Researcher: The target is thioredoxin from Agaricomycetidae: MVEKIESMEQFQKLINGDVPVVIDCYADWCGPCRTIAPIFAKLSDEFTQVKFYKLNIDEQQDISNKLQIRSIPAFFIFRKGNKIEELVGANPSALRVRIHRSLAGCPS

The starting minibinder is: GPNELDYDAFADVLRKKVGFSDKKVDRIIAKVKKSPKIRFSMRILKNNIERGDSEGYRPALEKVADD

Folding the sequences together gives this model.
């Protein structure tokens, strides 16, 4: 469902894959991050063609700097090494739109 | 630079947006000055508060003050 990014090596492999990967960037101290987390999990059950991961920004400060995170929750969608979508803030409808849009270039 | 935390600005946010006492603000600033890891977290937390969300972060800020 939603897996956790545990290393820079794992992150690099994920973002370079052919399948879109959505990354929920959060911290334990972030209330809005906790509020959207169950919605993100539900989206992972709906969009089975997309990989869903979460990144704790305090545990992975090097990745967080690489992503240039300034505010959280932050959502990034990558495919083939390219950032194709970005959303800052706990907005479920905007997040859903971006996930759906990430599939536009994928053959069905 | 853009990756540094302005301590005076952060203290103002804690005082004015969160509503902490001067004593609690001073304790938080002291902890942040001592730890780059906490400083990284607080820089992002400050940005979140400035975007209009001060309520969800109060327990985490109190934990930093109390450590």
């Amino acid at each position: 469902m939603v897996e956790k990014i545990e290393s820079m090596e794992q992150f690099q492999k994920l973002i370079n894959g052919d399948v879109p990967v959505v990354i929920d960037c959060y911290a334990d101290w972030c209330g809005p991050c906790r509020t959207i987390a169950p919605i993100f999990a539900k989206l992972s059950d709906e969009f089975t063609q997309v990989k869903f991961y979460k990144l704790n920004i305090d545990e992975q400060q090097d990745i967080s700097n690489k992503l240039q995170i300034r505010s959280i929750p932050a959502f990034f969608i990558f495919r083939k090494g390219n950032k194709i979508e970005e959303l800052v803030g706990a907005n479920p409808s905007a997040l859903r739109v971006r996930i759906h849009r990430s599939l536009a270039g994928c053959p069905s | 630079g853009p990756n540094e935390l302005d301590y005076d600005a952060f203290a103002d946010v804690l005082r004015k947006k969160v509503g902490f006492s001067d004593k609690k603000v001073d304790r938080i600033i002291a902890k942040v000055k001592k730890s780059p890891k906490i400083r990284f977290s607080m820089r992002i937390l400050k940005n979140n508060i400035e975007r209009g969300d001060s309520e969800g972060y109060r327990p985490a800020l109190e934990k930093v003050a109390d450590d």

Modeller: All structures and outcomes here are computed predictions, with nothing measured in a lab.

Researcher: What does S to L at binder position 41 do?

Modeller: The design ranks worse. S41, in helix 3, hydrogen-bonds to target D58, whereas leucine only rests against it, and binder F40 loses contact with target I57. The carboxylate probably prefers a polar neighbor.

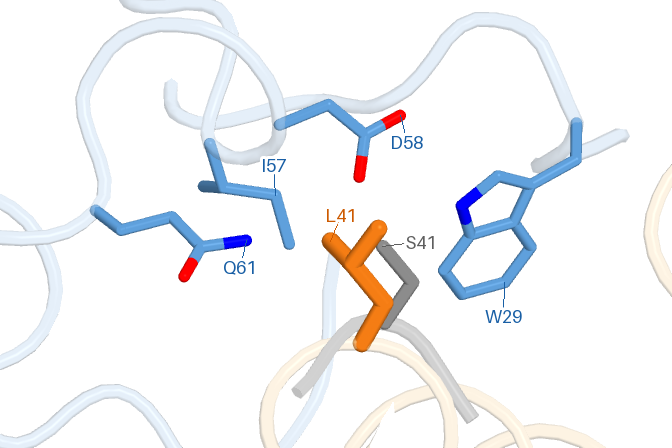
S to L at position 41, with the old side chain gray, the new one orange, and target W29, I57, D58 and Q61 blue. The close-ups each come from a single predicted structure, whose polar contacts are dashed; some don't hold up in repeat predictions, and the text doesn't count them.

Researcher: And Y to F at position 7, R to S at 51, E to A at 55 and G to Q at 56?

Modeller: They are predicted to be neutral together and are not kept. Q56 gains a hydrogen bond to target G31's backbone and contact with P32, while position 51 stops grazing target S71, V88 and G89. These changes may cancel. Positions 7 and 55 make no lasting contact.

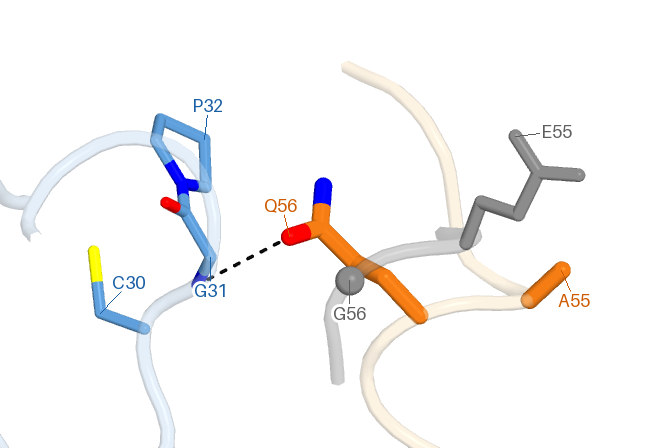
G to Q at position 56 and E to A at 55, with target C30, G31 and P32.

Researcher: What about K to Y at position 37, I to L at 44, N to E at 48 and D to E at 53?

Modeller: The modelled interface deteriorates sharply, and the binder cannot be placed reliably. In the baseline, I44 nestles among target W29, I57 and R70 through I72, while N48 hydrogen-bonds to I72's backbone. Disturbing that fit may be costly, but no mutation is isolated.

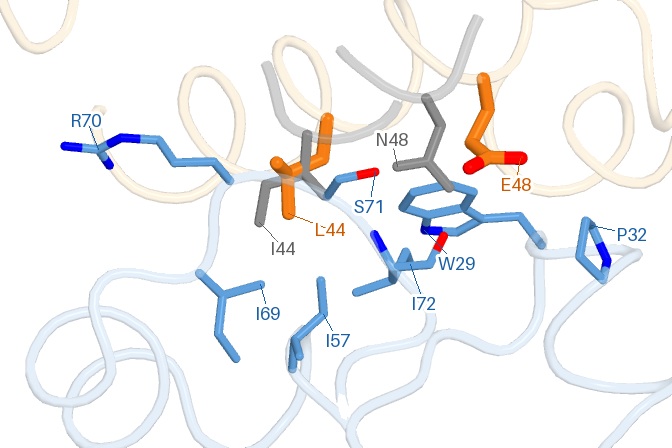
I to L at position 44 and N to E at 48, with target W29, I57 and R70 through I72.

Researcher: L to I at position 45, N to K at 47, N to E at 48 and Y to F at 57?

Modeller: This ranks far worse, with no trustworthy pose. Baseline N47 hydrogen-bonds to target R70's backbone, so lysine might lose that bond and repel the arginine. Glutamate at 48 recurs, which is suggestive but inconclusive.

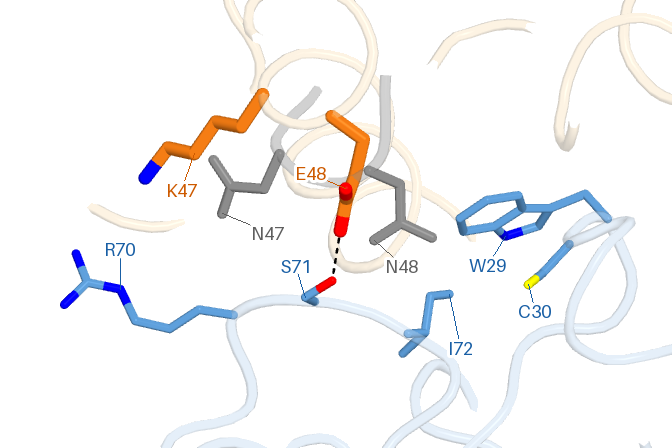
N to E at position 48 and N to K at 47, with target W29, R70, S71 and I72.

Researcher: And Y to F at position 57 alone?

Modeller: The modelled interaction gets weaker. Either ring, on helix 4, lies against target W29, C30 and P32. Elsewhere, binder F40 loses target S64, while binder S41 and G56 gain contacts. None of this clearly explains the preference for the hydroxyl.

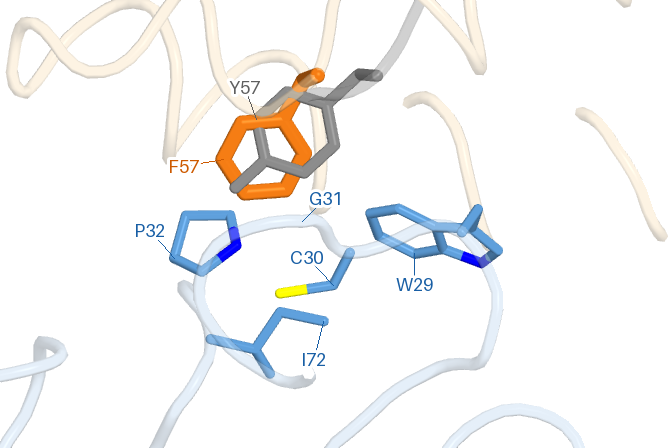
Y to F at position 57, with target W29, C30 and P32.

Researcher: R to E at position 43 with L to F at 45?

Modeller: The pair is computed to be strongly unfavorable. Replacing R43 removes a positive charge near target R70, but glutamate finds no steady partner. F45 still meets target W29, and binder S41 gains a hydrogen bond to it, so the contacts leave the drop unexplained.

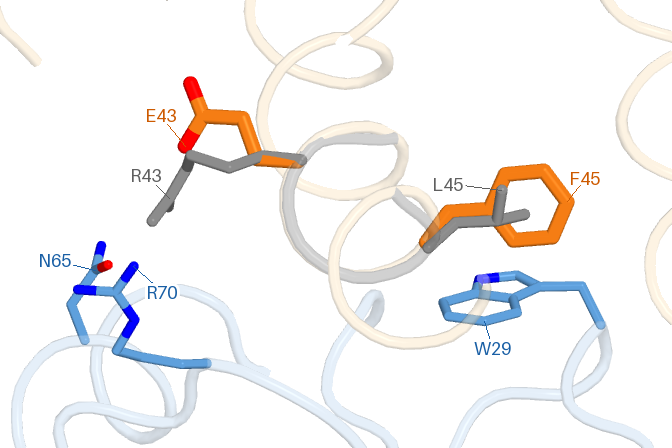
L to F at position 45 and R to E at 43, with target W29, N65 and R70.

Researcher: How about F to L at position 40, N to D at 47, R to L at 51 and Y to Q at 57?

Modeller: The design ranks far worse, and its placement is uncertain. It removes the aromatic rings that cover target I57, Q61 and S64 from position 40, and target W29, C30 and P32 from position 57. Lost packing plausibly contributes.

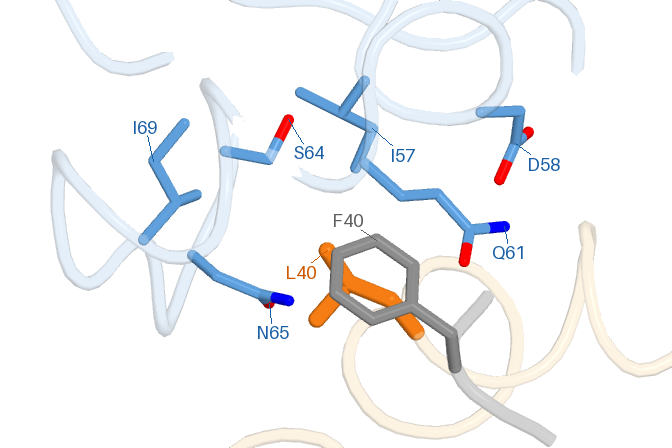
F to L at position 40, with target I57, Q61 and S64.

Researcher: K to A at position 37, F to Y at 40, R to Q at 43 and D to L at 53?

Modeller: These are predicted to be highly deleterious, leaving no dependable pose. K37 bonds to target Q61 through its backbone, which alanine retains. An added hydroxyl at 40 might fit poorly near target I57, though the mutations cannot be separated.

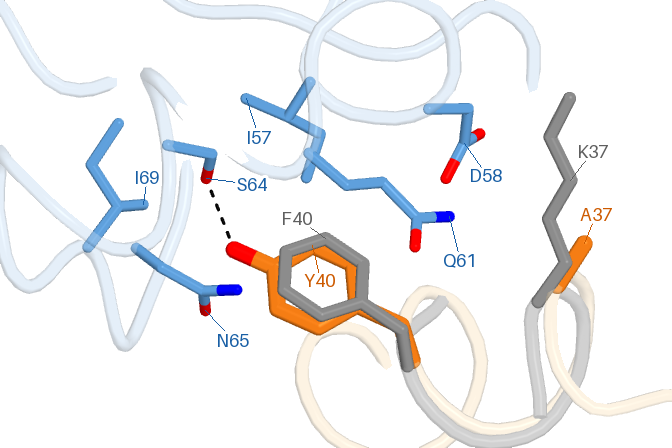
F to Y at position 40 and K to A at 37, with target I57, Q61 and S64.

Researcher: What does L to F at position 45 do by itself?

Modeller: It ranks far worse, with no reliable placement, so it is damaging even without the mutation at 43. Leucine sits against target W29, where a rigid ring may be too bulky. The starting design remains the baseline.

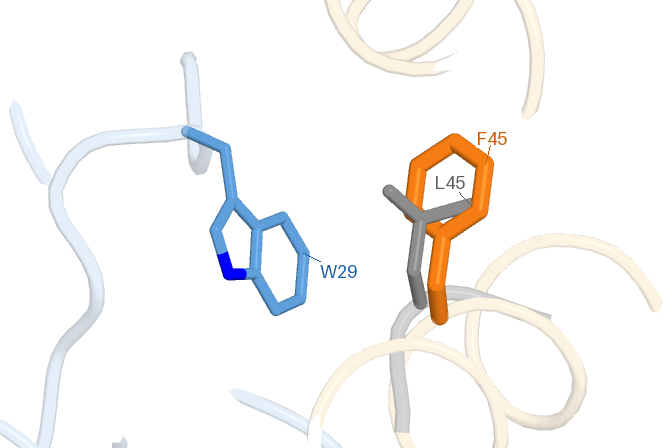
L to F at position 45, with target W29.

Researcher: And L to M at position 45?

Modeller: The modelled interface improves, and this becomes the baseline. Methionine contacts target W29 just as leucine does. Its flexible, unbranched chain may settle against the indole better than leucine or phenylalanine.

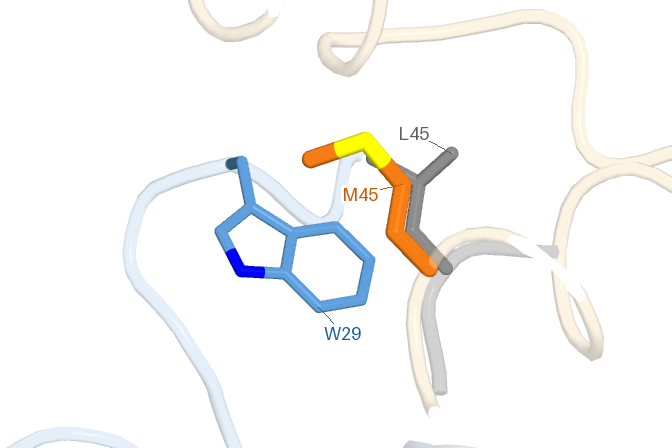
L to M at position 45, with target W29.

Researcher: F to I at position 40, N to L at 48, R to K at 51 and A to K at 60?

Modeller: The modelled interaction gets much weaker, and the pose is unresolved. Leucine cannot reproduce N48's side-chain hydrogen bond to target I72, and lysine may crowd target W29 where A60 fits. F40's packing and R51's baseline hydrogen bond to target S71 are also at risk.

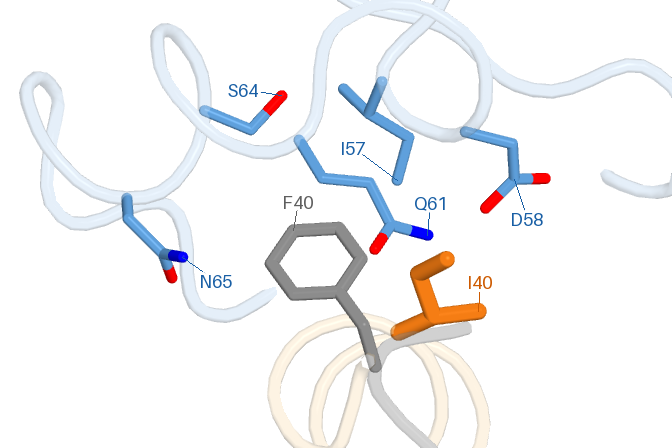
F to I at position 40, overlaid on the baseline pose, with target I57, Q61, S64 and N65.

Researcher: E to D at position 4, F to L at 20, S to A at 54 and A to P at 60?

Modeller: This ranks better, and all four join the baseline. Only position 60, in helix 4, steadily touches the target, at W29 before and after. Proline's ring may suit the indole face, but the other mutations could contribute indirectly.

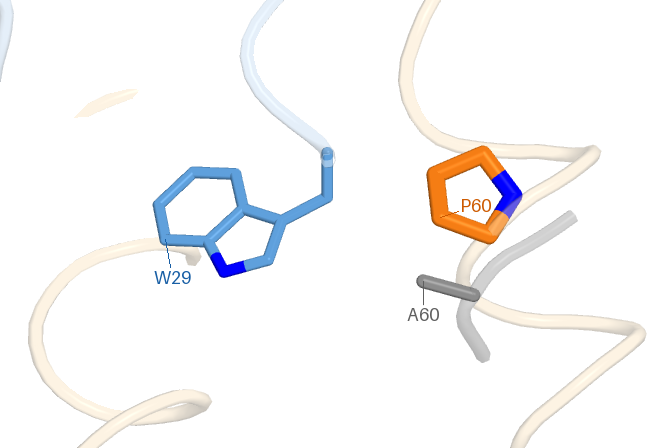
A to P at position 60, with target W29.

Researcher: F to A at position 40 with N to S at 48?

Modeller: That is computed to be very unfavorable. F40 covers target I57, Q61, S64 and N65, while alanine merely brushes Q61. Binder S41 and I44 also lose contacts with target W29, despite gains elsewhere. Serine keeps the bond to target I72's backbone, so the missing ring seems the likelier cause, though it is not isolated.

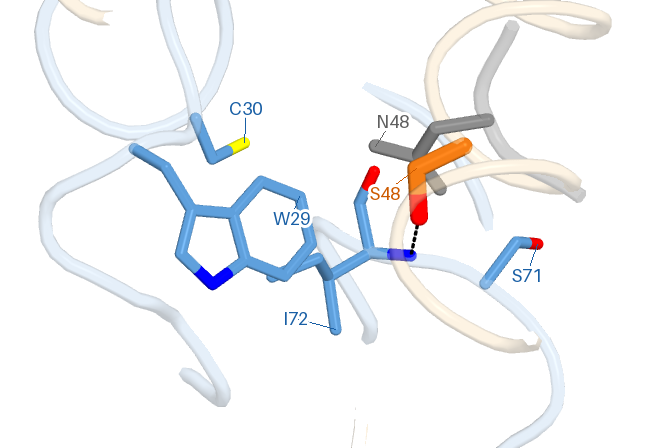
N to S at position 48, with target W29, S71 and I72.

Researcher: K to E at position 16 and G to L at 56?

Modeller: The modelled interaction gets stronger, and both are carried forward. Leucine reaches target P32 where glycine has no steady contact, and binder N48 gains contact with target W29. Added hydrophobic packing is a plausible reason, although position 16, outside the interface, may contribute.

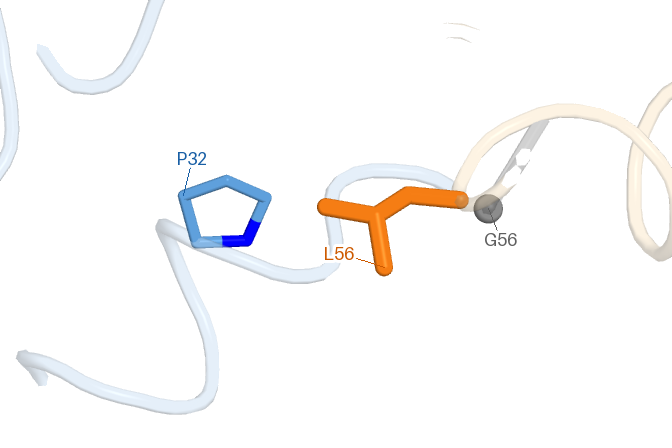
G to L at position 56, with target P32.

Researcher: D to Q at position 67?

Modeller: It is predicted to be neutral, so the baseline stands. Neither residue at the binder's C-terminus engages the target steadily.

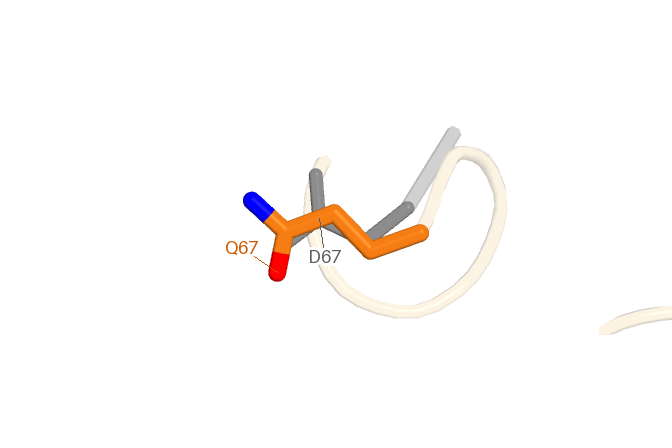
D to Q at position 67, with no target residue near enough to draw.

Researcher: I to F at position 44 and R to Q at 51?

Modeller: The modelled interface deteriorates greatly. F44 trades target S71 for R70, and position 51 loses its faint contacts. Although binder S41 gains contacts, N47 loses its hydrogen bond and packing with target R70, and N48 its packing with target I72. The larger ring may push helix 3 off that loop, but Q51 could share responsibility.

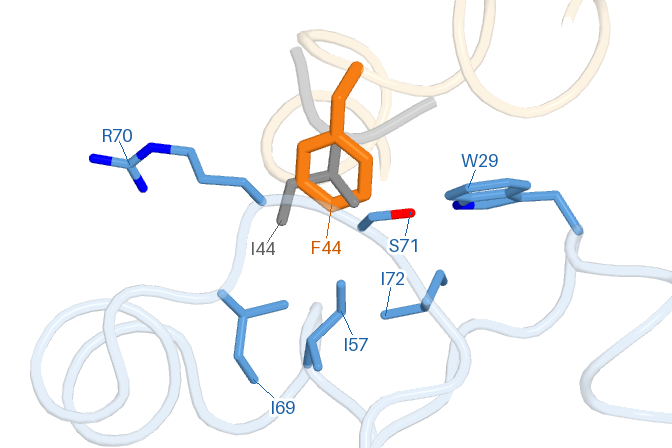
I to F at position 44, with target W29, I57 and R70 through I72.

Researcher: Which design is best overall?

Modeller: It combines D4, E16, L20, M45, A54, L56 and P60, ranks far better than the start, and has a confidently predicted interface: GPNDLDYDAFADVLREKVGLSDKKVDRIIAKVKKSPKIRFSMRIMKNNIERGDAELYRPPLEKVADD

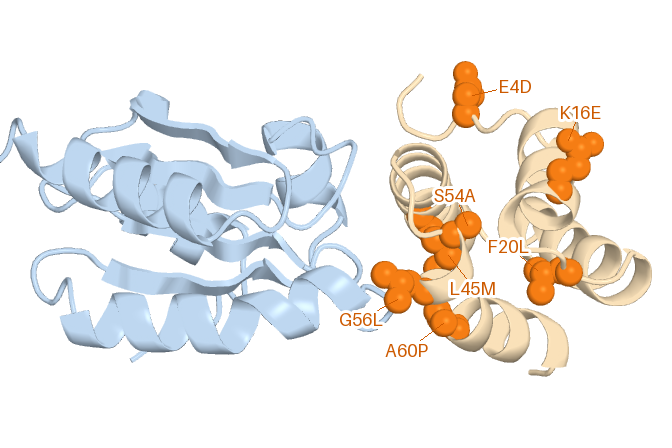
The final complex, with the target pale blue, the binder pale orange, and side chains that differ from the start as orange spheres.

Researcher: What does this target want from a binder?

Modeller: The predictions favor close hydrophobic packing around target W29, supplied by binder I44, M45, Y57 and P60. They also favor an aromatic F40 over target I57, Q61, S64 and N65, and probably L56 against target P32. Small polar side chains complete the modelled interface: S41 bonds to target W29 and D58, and N47 and N48 to the target backbone at R70 and I72.

Single mutations argue against leucine at 41 and phenylalanine at 45 or 57. Less certainly, combined mutations argue against shrinking position 40, enlarging 44, or placing charges at 47 and 48.